Researcher: Which surface of the target, the CheW protein, does this 93-residue minibinder cover?

Target: MTHPSNTRSLRPAREHGEERDASVDLGDTATRDYITVTIGNQLFGLPIERVHDVFRLTGMTPVPLARREIAGVLNMRGRIVTAIDMRRRLDIPGGERTQSPMAVGIEHGGESYGLVIDEVGDVLRLPISGIEPNPVNLDPRWVRVSAGVQRLEGRLLVILDVERILEMESDSLAA

Starting binder: RRTRRYRPLLVPEDFDPDEFYDQFPELEQGITVENGSRELDQTPDNLAELERQHPGITFEPDPGSSRRNRFRVEWEKDGETRTAIIFFIPEDQ

Predicted complex (target, then binder):
Amino acid sequence: MTHPSNTRSLRPAREHGEERDASVDLGDTATRDYITVTIGNQLFGLPIERVHDVFRLTGMTPVPLARREIAGVLNMRGRIVTAIDMRRRLDIPGGERTQSPMAVGIEHGGESYGLVIDEVGDVLRLPISGIEPNPVNLDPRWVRVSAGVQRLEGRLLVILDVERILEMESDSLAA
Amino acid sequence: RRTRRYRPLLVPEDFDPDEFYDQFPELEQGITVENGSRELDQTPDNLAELERQHPGITFEPDPGSSRRNRFRVEWEKDGETRTAIIFFIPEDQ
Repeated sequence: MTHPSNTRSLRPAREHGEERDASVDLGDTATRDYITVTIGNQLFGLPIERVHDVFRLTGMTPVPLARREIAGVLNMRGRIVTAIDMRRRLDIPGGERTQSPMAVGIEHGGESYGLVIDEVGDVLRLPISGIEPNPVNLDPRWVRVSAGVQRLEGRLLVILDVERILEMESDSLAA
Repeated sequence: RRTRRYRPLLVPEDFDPDEFYDQFPELEQGITVENGSRELDQTPDNLAELERQHPGITFEPDPGSSRRNRFRVEWEKDGETRTAIIFFIPEDQ
């Protein structure tokens, strides 16, 4: 009696993508930590594993002829990096600030960038399963850079996608 | 248990994180801890090791936290007690 039976040699392919760990780390009980930031009067979250610095902005060198979303360059721990003005990136109106803005240092593709934001909020640990798709009425400019939303005590947290934030020219924004 | 490396991310409330790293410059370069998991949990052994490596900083569990890579820290600056949350993010497997 042979049993080329059903299962032993043919593991479901679900393990072989790239996440042999995925069954445990994703889905039901997995969590992810976010640092919350305020840009204008809006609350956003960034995955903490993409964030390597939080600091108060003390100086910034403008870059002539840069895209309007580029605030300039800044010195981040001895390195000159491009600073992204997140109010302009998200088309959020300027407002009065009582303190110097802050910057969140992020890394993408081996390069470092500074996201200029108004205030740093809290660090939240949230279930990945709690991320909802963008609501249909989410600002279209935020949809392009949103990885989804999570509901917090009477507020909506918009999760930002770092890669999408940095893709400014790939979207015909030059028009 | 393996020797593992972690990078810091300080989340200050009212101060520039460079002030913290100016006071504790070796911490800025990252930490190395012998740990049984990839995540740096808030176990008594890990807390004791962190305090041994970084004199002048008290490391405490964050009571409402996930118990992963997240610590409450306390230190003295100019005669005042300062506190913050710090994360130690795993660098590699």

Modeller: Mostly two stretches rich in strand residues, I48 to F55 and V123 to R125, where nonpolar side chains lie among charged ones and exposed backbone. The binder's helices also reach the target's loop residue R77. All the structures and outcomes here are computed, and none is measured.

Researcher: Taking the starting binder as our template, the best design so far, what does L9H do?

Modeller: The mutant is predicted to bind far more weakly. L9, in the binder's first strand, rests against the target's I48, V51, H52 and D53. With histidine, no reliable arrangement of the complex emerges. A polar ring probably substitutes poorly for leucine's branched hydrocarbon.

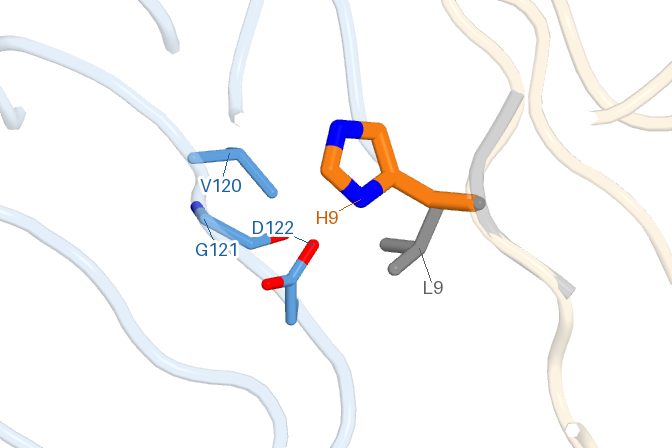
L9H with target V120, G121 and D122, showing the old side chain in gray, the new in orange and target residues in blue. Here and below, any dashes link polar atoms that lie close in one sampled model; the description keeps to bonds found in a majority of the models.

Researcher: And R7F, on the same strand?

Modeller: That change is predicted to be very harmful. Binder R7 hydrogen-bonds to the backbone of target E49 and V51 and leans on H52. Phenylalanine's side chain cannot donate such bonds, which may be why the binder's placement becomes uncertain.

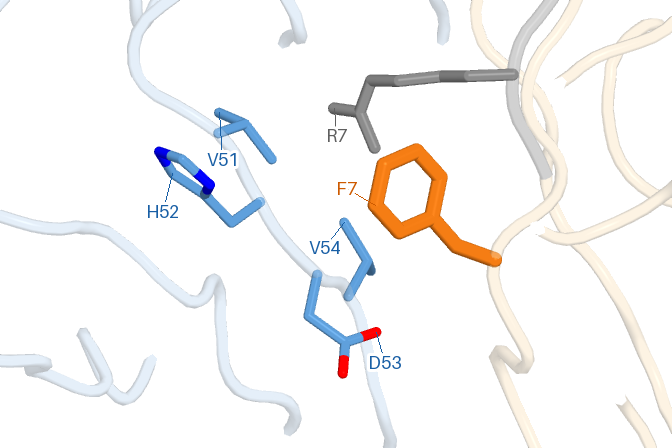
R7F with target V51, H52, D53 and V54.

Researcher: How does L9E fare?

Modeller: It is predicted to bind much more weakly, and the docking is unresolved. Glutamate would bring negative charge to where leucine meets the target's nonpolar I48 and V51 and acidic D53. Both the cost of shedding water and charge repulsion could count against it.

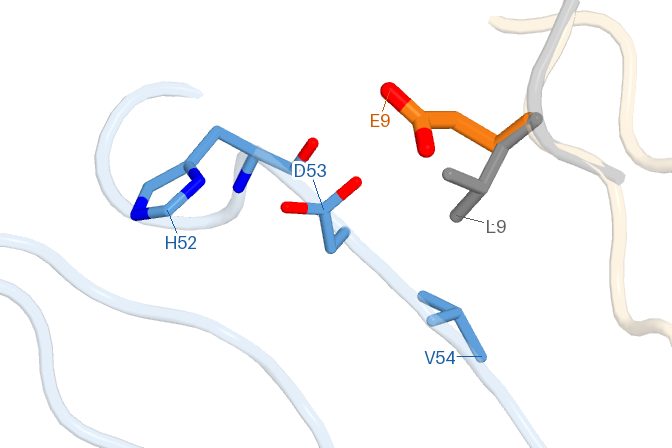
L9E with target H52, D53 and V54.

Researcher: What about R70Y?

Modeller: Much weaker binding is predicted. From a binder loop, R70 hydrogen-bonds to the backbone of target V123. Tyrosine's rigid ring may be unable to reproduce that reach, though the mutant's position is too uncertain to assign new contacts.

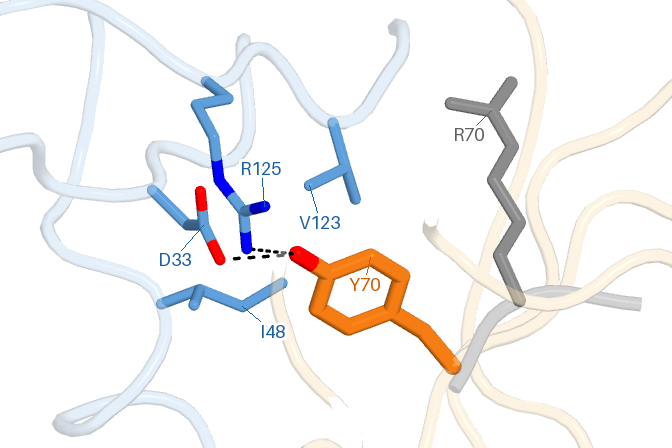
R70Y with target D33, I48, V123 and R125.

Researcher: What happens with L9D?

Modeller: This too is predicted to be very harmful, leaving no dependable binding mode. Aspartate is short and charged, unlike the leucine lying against target I48 and V51. Histidine, glutamate and aspartate all fare badly, suggesting that lost nonpolar packing matters more than charge alone.

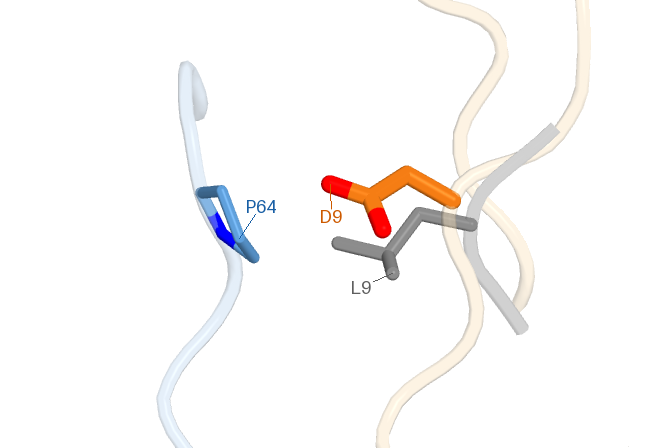
L9D with target P64.

Researcher: And next door, L10D?

Modeller: The mutant is predicted to bind far more weakly. Binder L10 only grazes target V54, yet with aspartate the complex cannot be placed reliably. So slight a contact hardly explains that; perhaps aspartate, a poor strand former, unsettles the first strand.

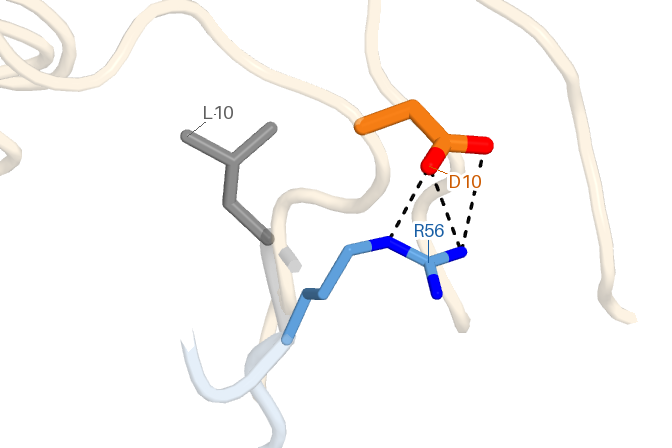
L10D with target R56.

Researcher: What does I57M do?

Modeller: It is predicted to bind far more tightly, and becomes the template. Neither isoleucine nor methionine at this binder loop position keeps contact with the target, so the effect is presumably indirect. The binder shifts: its R7 trades the backbone of target E49 for that of I48, its L9 leaves target I48 and H52 and gains V54, and its R38 forms a salt bridge with target D33.

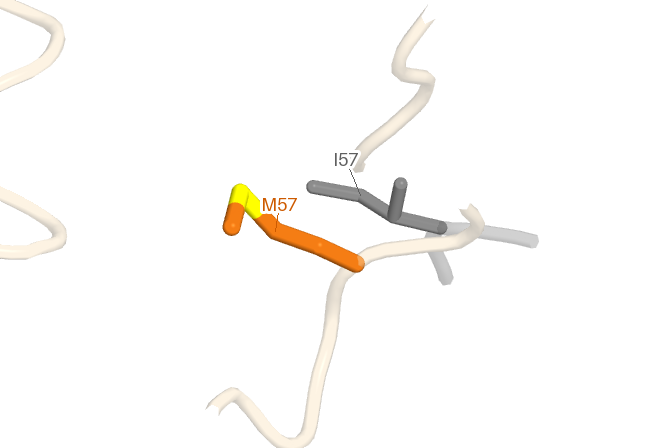
I57M, with no target residue close enough to be drawn.

Researcher: On that template, how does R7M do?

Modeller: It is predicted to be very harmful. Binder R7 hydrogen-bonds to the backbone of target I48 and V51, whereas methionine makes no lasting contact and the binder moves. Like phenylalanine, methionine offers bulk without a donor, so arginine's hydrogen bonding seems to be what counts.

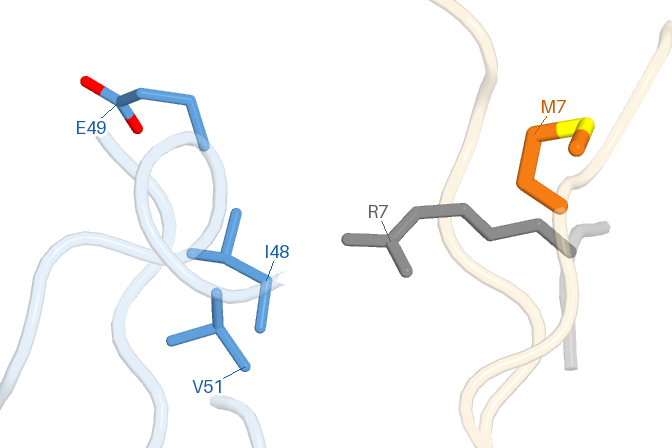
R7M with target I48, E49 and V51.

Researcher: What about R70Y with I57M in place?

Modeller: Again the mutant is predicted to bind much more weakly. In this template, binder R70 hydrogen-bonds to the backbone of target G121 and forms a salt bridge with D122. Neutral tyrosine cannot pair with that charge, and the docking becomes uncertain. Both templates appear to rely on arginine reaching this target strand.

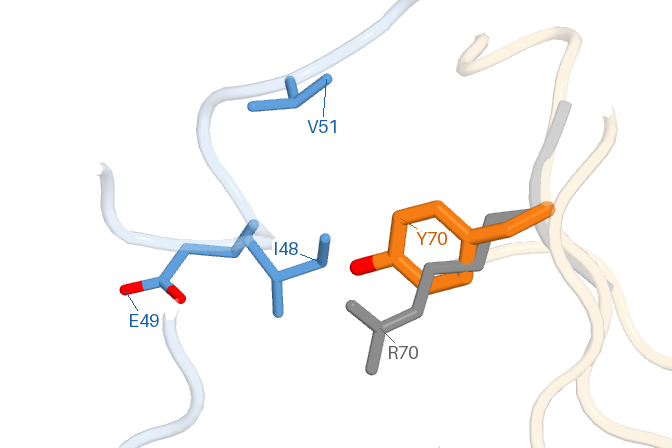
R70Y with target I48, E49 and V51.

Researcher: And V11F, in the first strand?

Modeller: The prediction is for far weaker binding. Binder V11 sits against target M102, while phenylalanine meets I35 instead. The binder shifts, losing the bridge from its R38 to target D33 and the bond from its R70 to target G121. The ring is plausibly too large for valine's place.

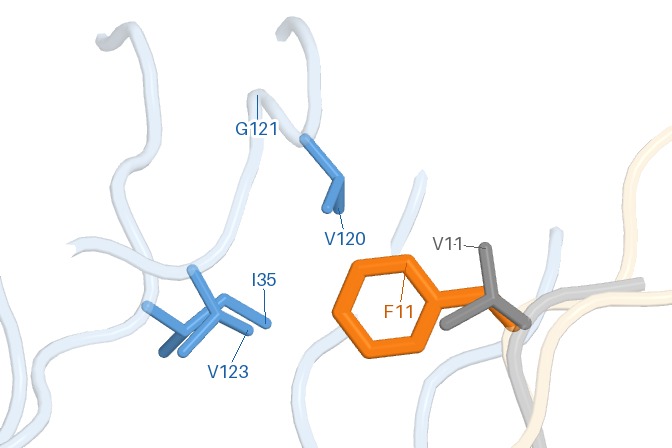
V11F with target I35, V120, G121 and V123.

Researcher: What comes of F87S?

Modeller: This change is predicted to be very harmful. F87, in the binder's fifth strand, lies against target D122 and V123, but serine merely brushes V123. The binder moves and its R38 parts from target D33. A small hydroxyl side chain probably leaves too much of this surface uncovered.

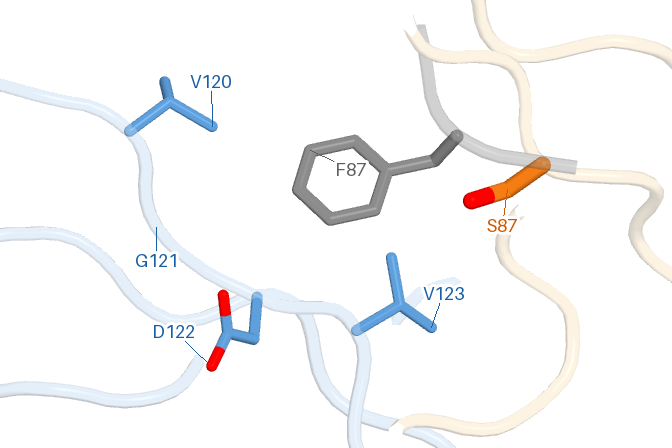
F87S with target V120, G121, D122 and V123.

Researcher: How about Q42H?

Modeller: The mutant is predicted to bind more tightly, so the template now carries Q42H/I57M. Neither glutamine nor histidine in this binder loop touches the target consistently. The binder repositions and loses the salt bridge between its R38 and target D33. The contacts do not explain the gain.

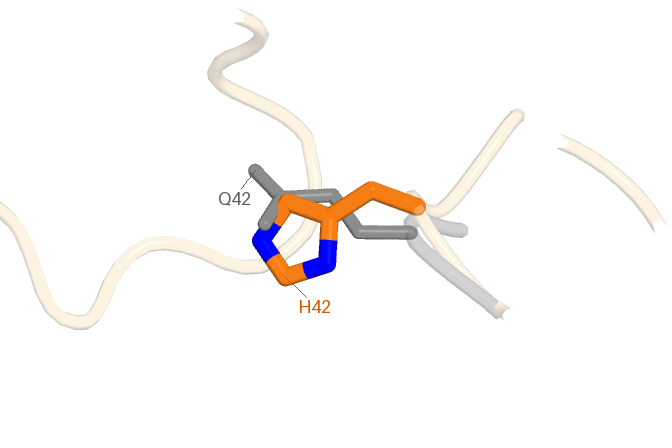
Q42H, with no target residue near enough to show.

Researcher: What does F87M do?

Modeller: It is predicted to bind much more weakly. Methionine keeps the ring's contact with target V123 but not D122, and binder V11 loses target V120. A flexible chain seems a poor replacement for a flat ring. Binder R38 regains its bridge to target D33, which evidently does not compensate.

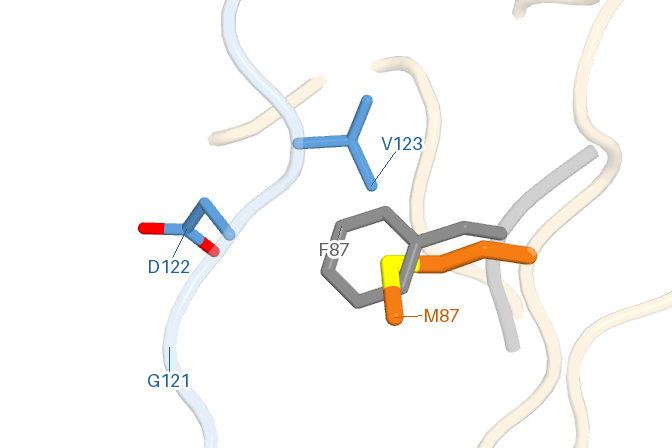
F87M with target G121, D122 and V123.

Researcher: And E76T?

Modeller: That is predicted to be harmless, with no clear gain, so the template keeps E76. This position in the binder's fourth strand has no persistent target contact with either side chain, consistent with its charge mattering little to the interface.

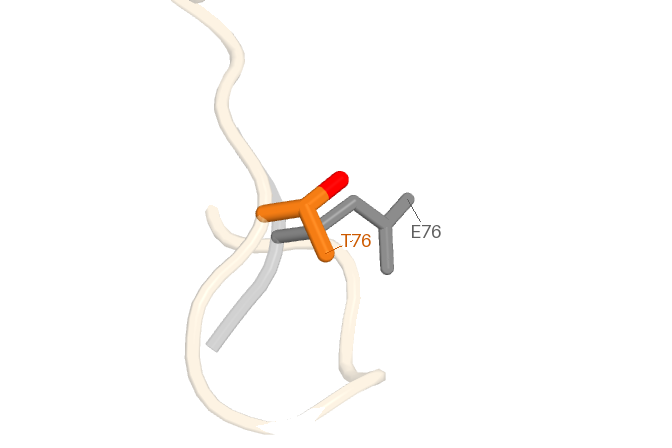
E76T, with no target residue within drawing range.

Researcher: What happens with D18E?

Modeller: Predicted binding stays about the same, and the change is not carried forward. D18, in the binder's first helix, rests against target R77 and forms a salt bridge with it. Glutamate does both too, suggesting that the pairing tolerates an extra methylene.

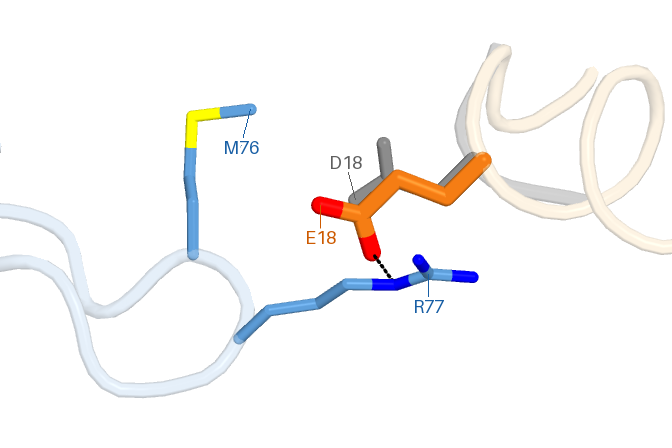
D18E with target M76 and R77.

Researcher: How does F87V fare?

Modeller: It is predicted to be very harmful. Valine retains target V123 but loses D122. As the binder shifts, its V11 leaves target V120, its P17 leaves target F55, and its E13 loses a backbone hydrogen bond with target R56. Together with serine and methionine, this suggests that the site needs the ring's breadth as well as its nonpolar character.

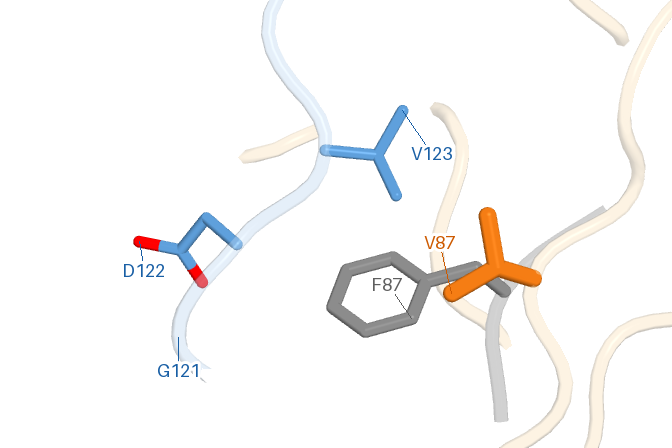
F87V with target G121, D122 and V123.

Researcher: Which design is best overall?

Modeller: The Q42H/I57M mutant, which is predicted to bind far more tightly than the starting binder and has a confidently modelled interface.

Its sequence: RRTRRYRPLLVPEDFDPDEFYDQFPELEQGITVENGSRELDHTPDNLAELERQHPGMTFEPDPGSSRRNRFRVEWEKDGETRTAIIFFIPEDQ

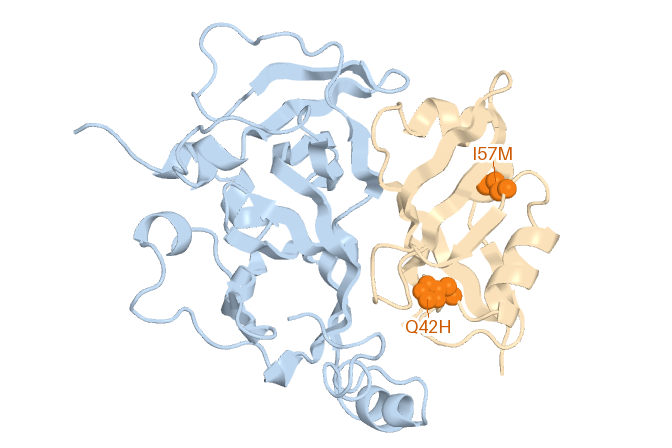
The whole final complex, with the target in pale blue, the binder in pale orange and the side chains of Q42H/I57M as orange spheres.

Researcher: So what does CheW want from a binder?

Modeller: The predictions favor arginines that reach the target's backbone, with well-fitted nonpolar side chains nearby. Binder R7 bonds to target I48 and V51, while binder R70 bonds to target G121 and pairs with D122. For packing, they favor leucine at binder position 9 against target V51 and D53, a compact valine at 11 against target V120, and phenylalanine at 87 across target D122 and V123. Either acidic side chain at binder position 18 suits target R77.

They disfavor aromatic or nonpolar replacements for those arginines, polar or acidic residues at binder position 9, aspartate at 10, a bulky ring at 11, and loss of the ring at 87. They also favor methionine at 57 and histidine at 42 in the binder's loops, although neither keeps steady contact with the target.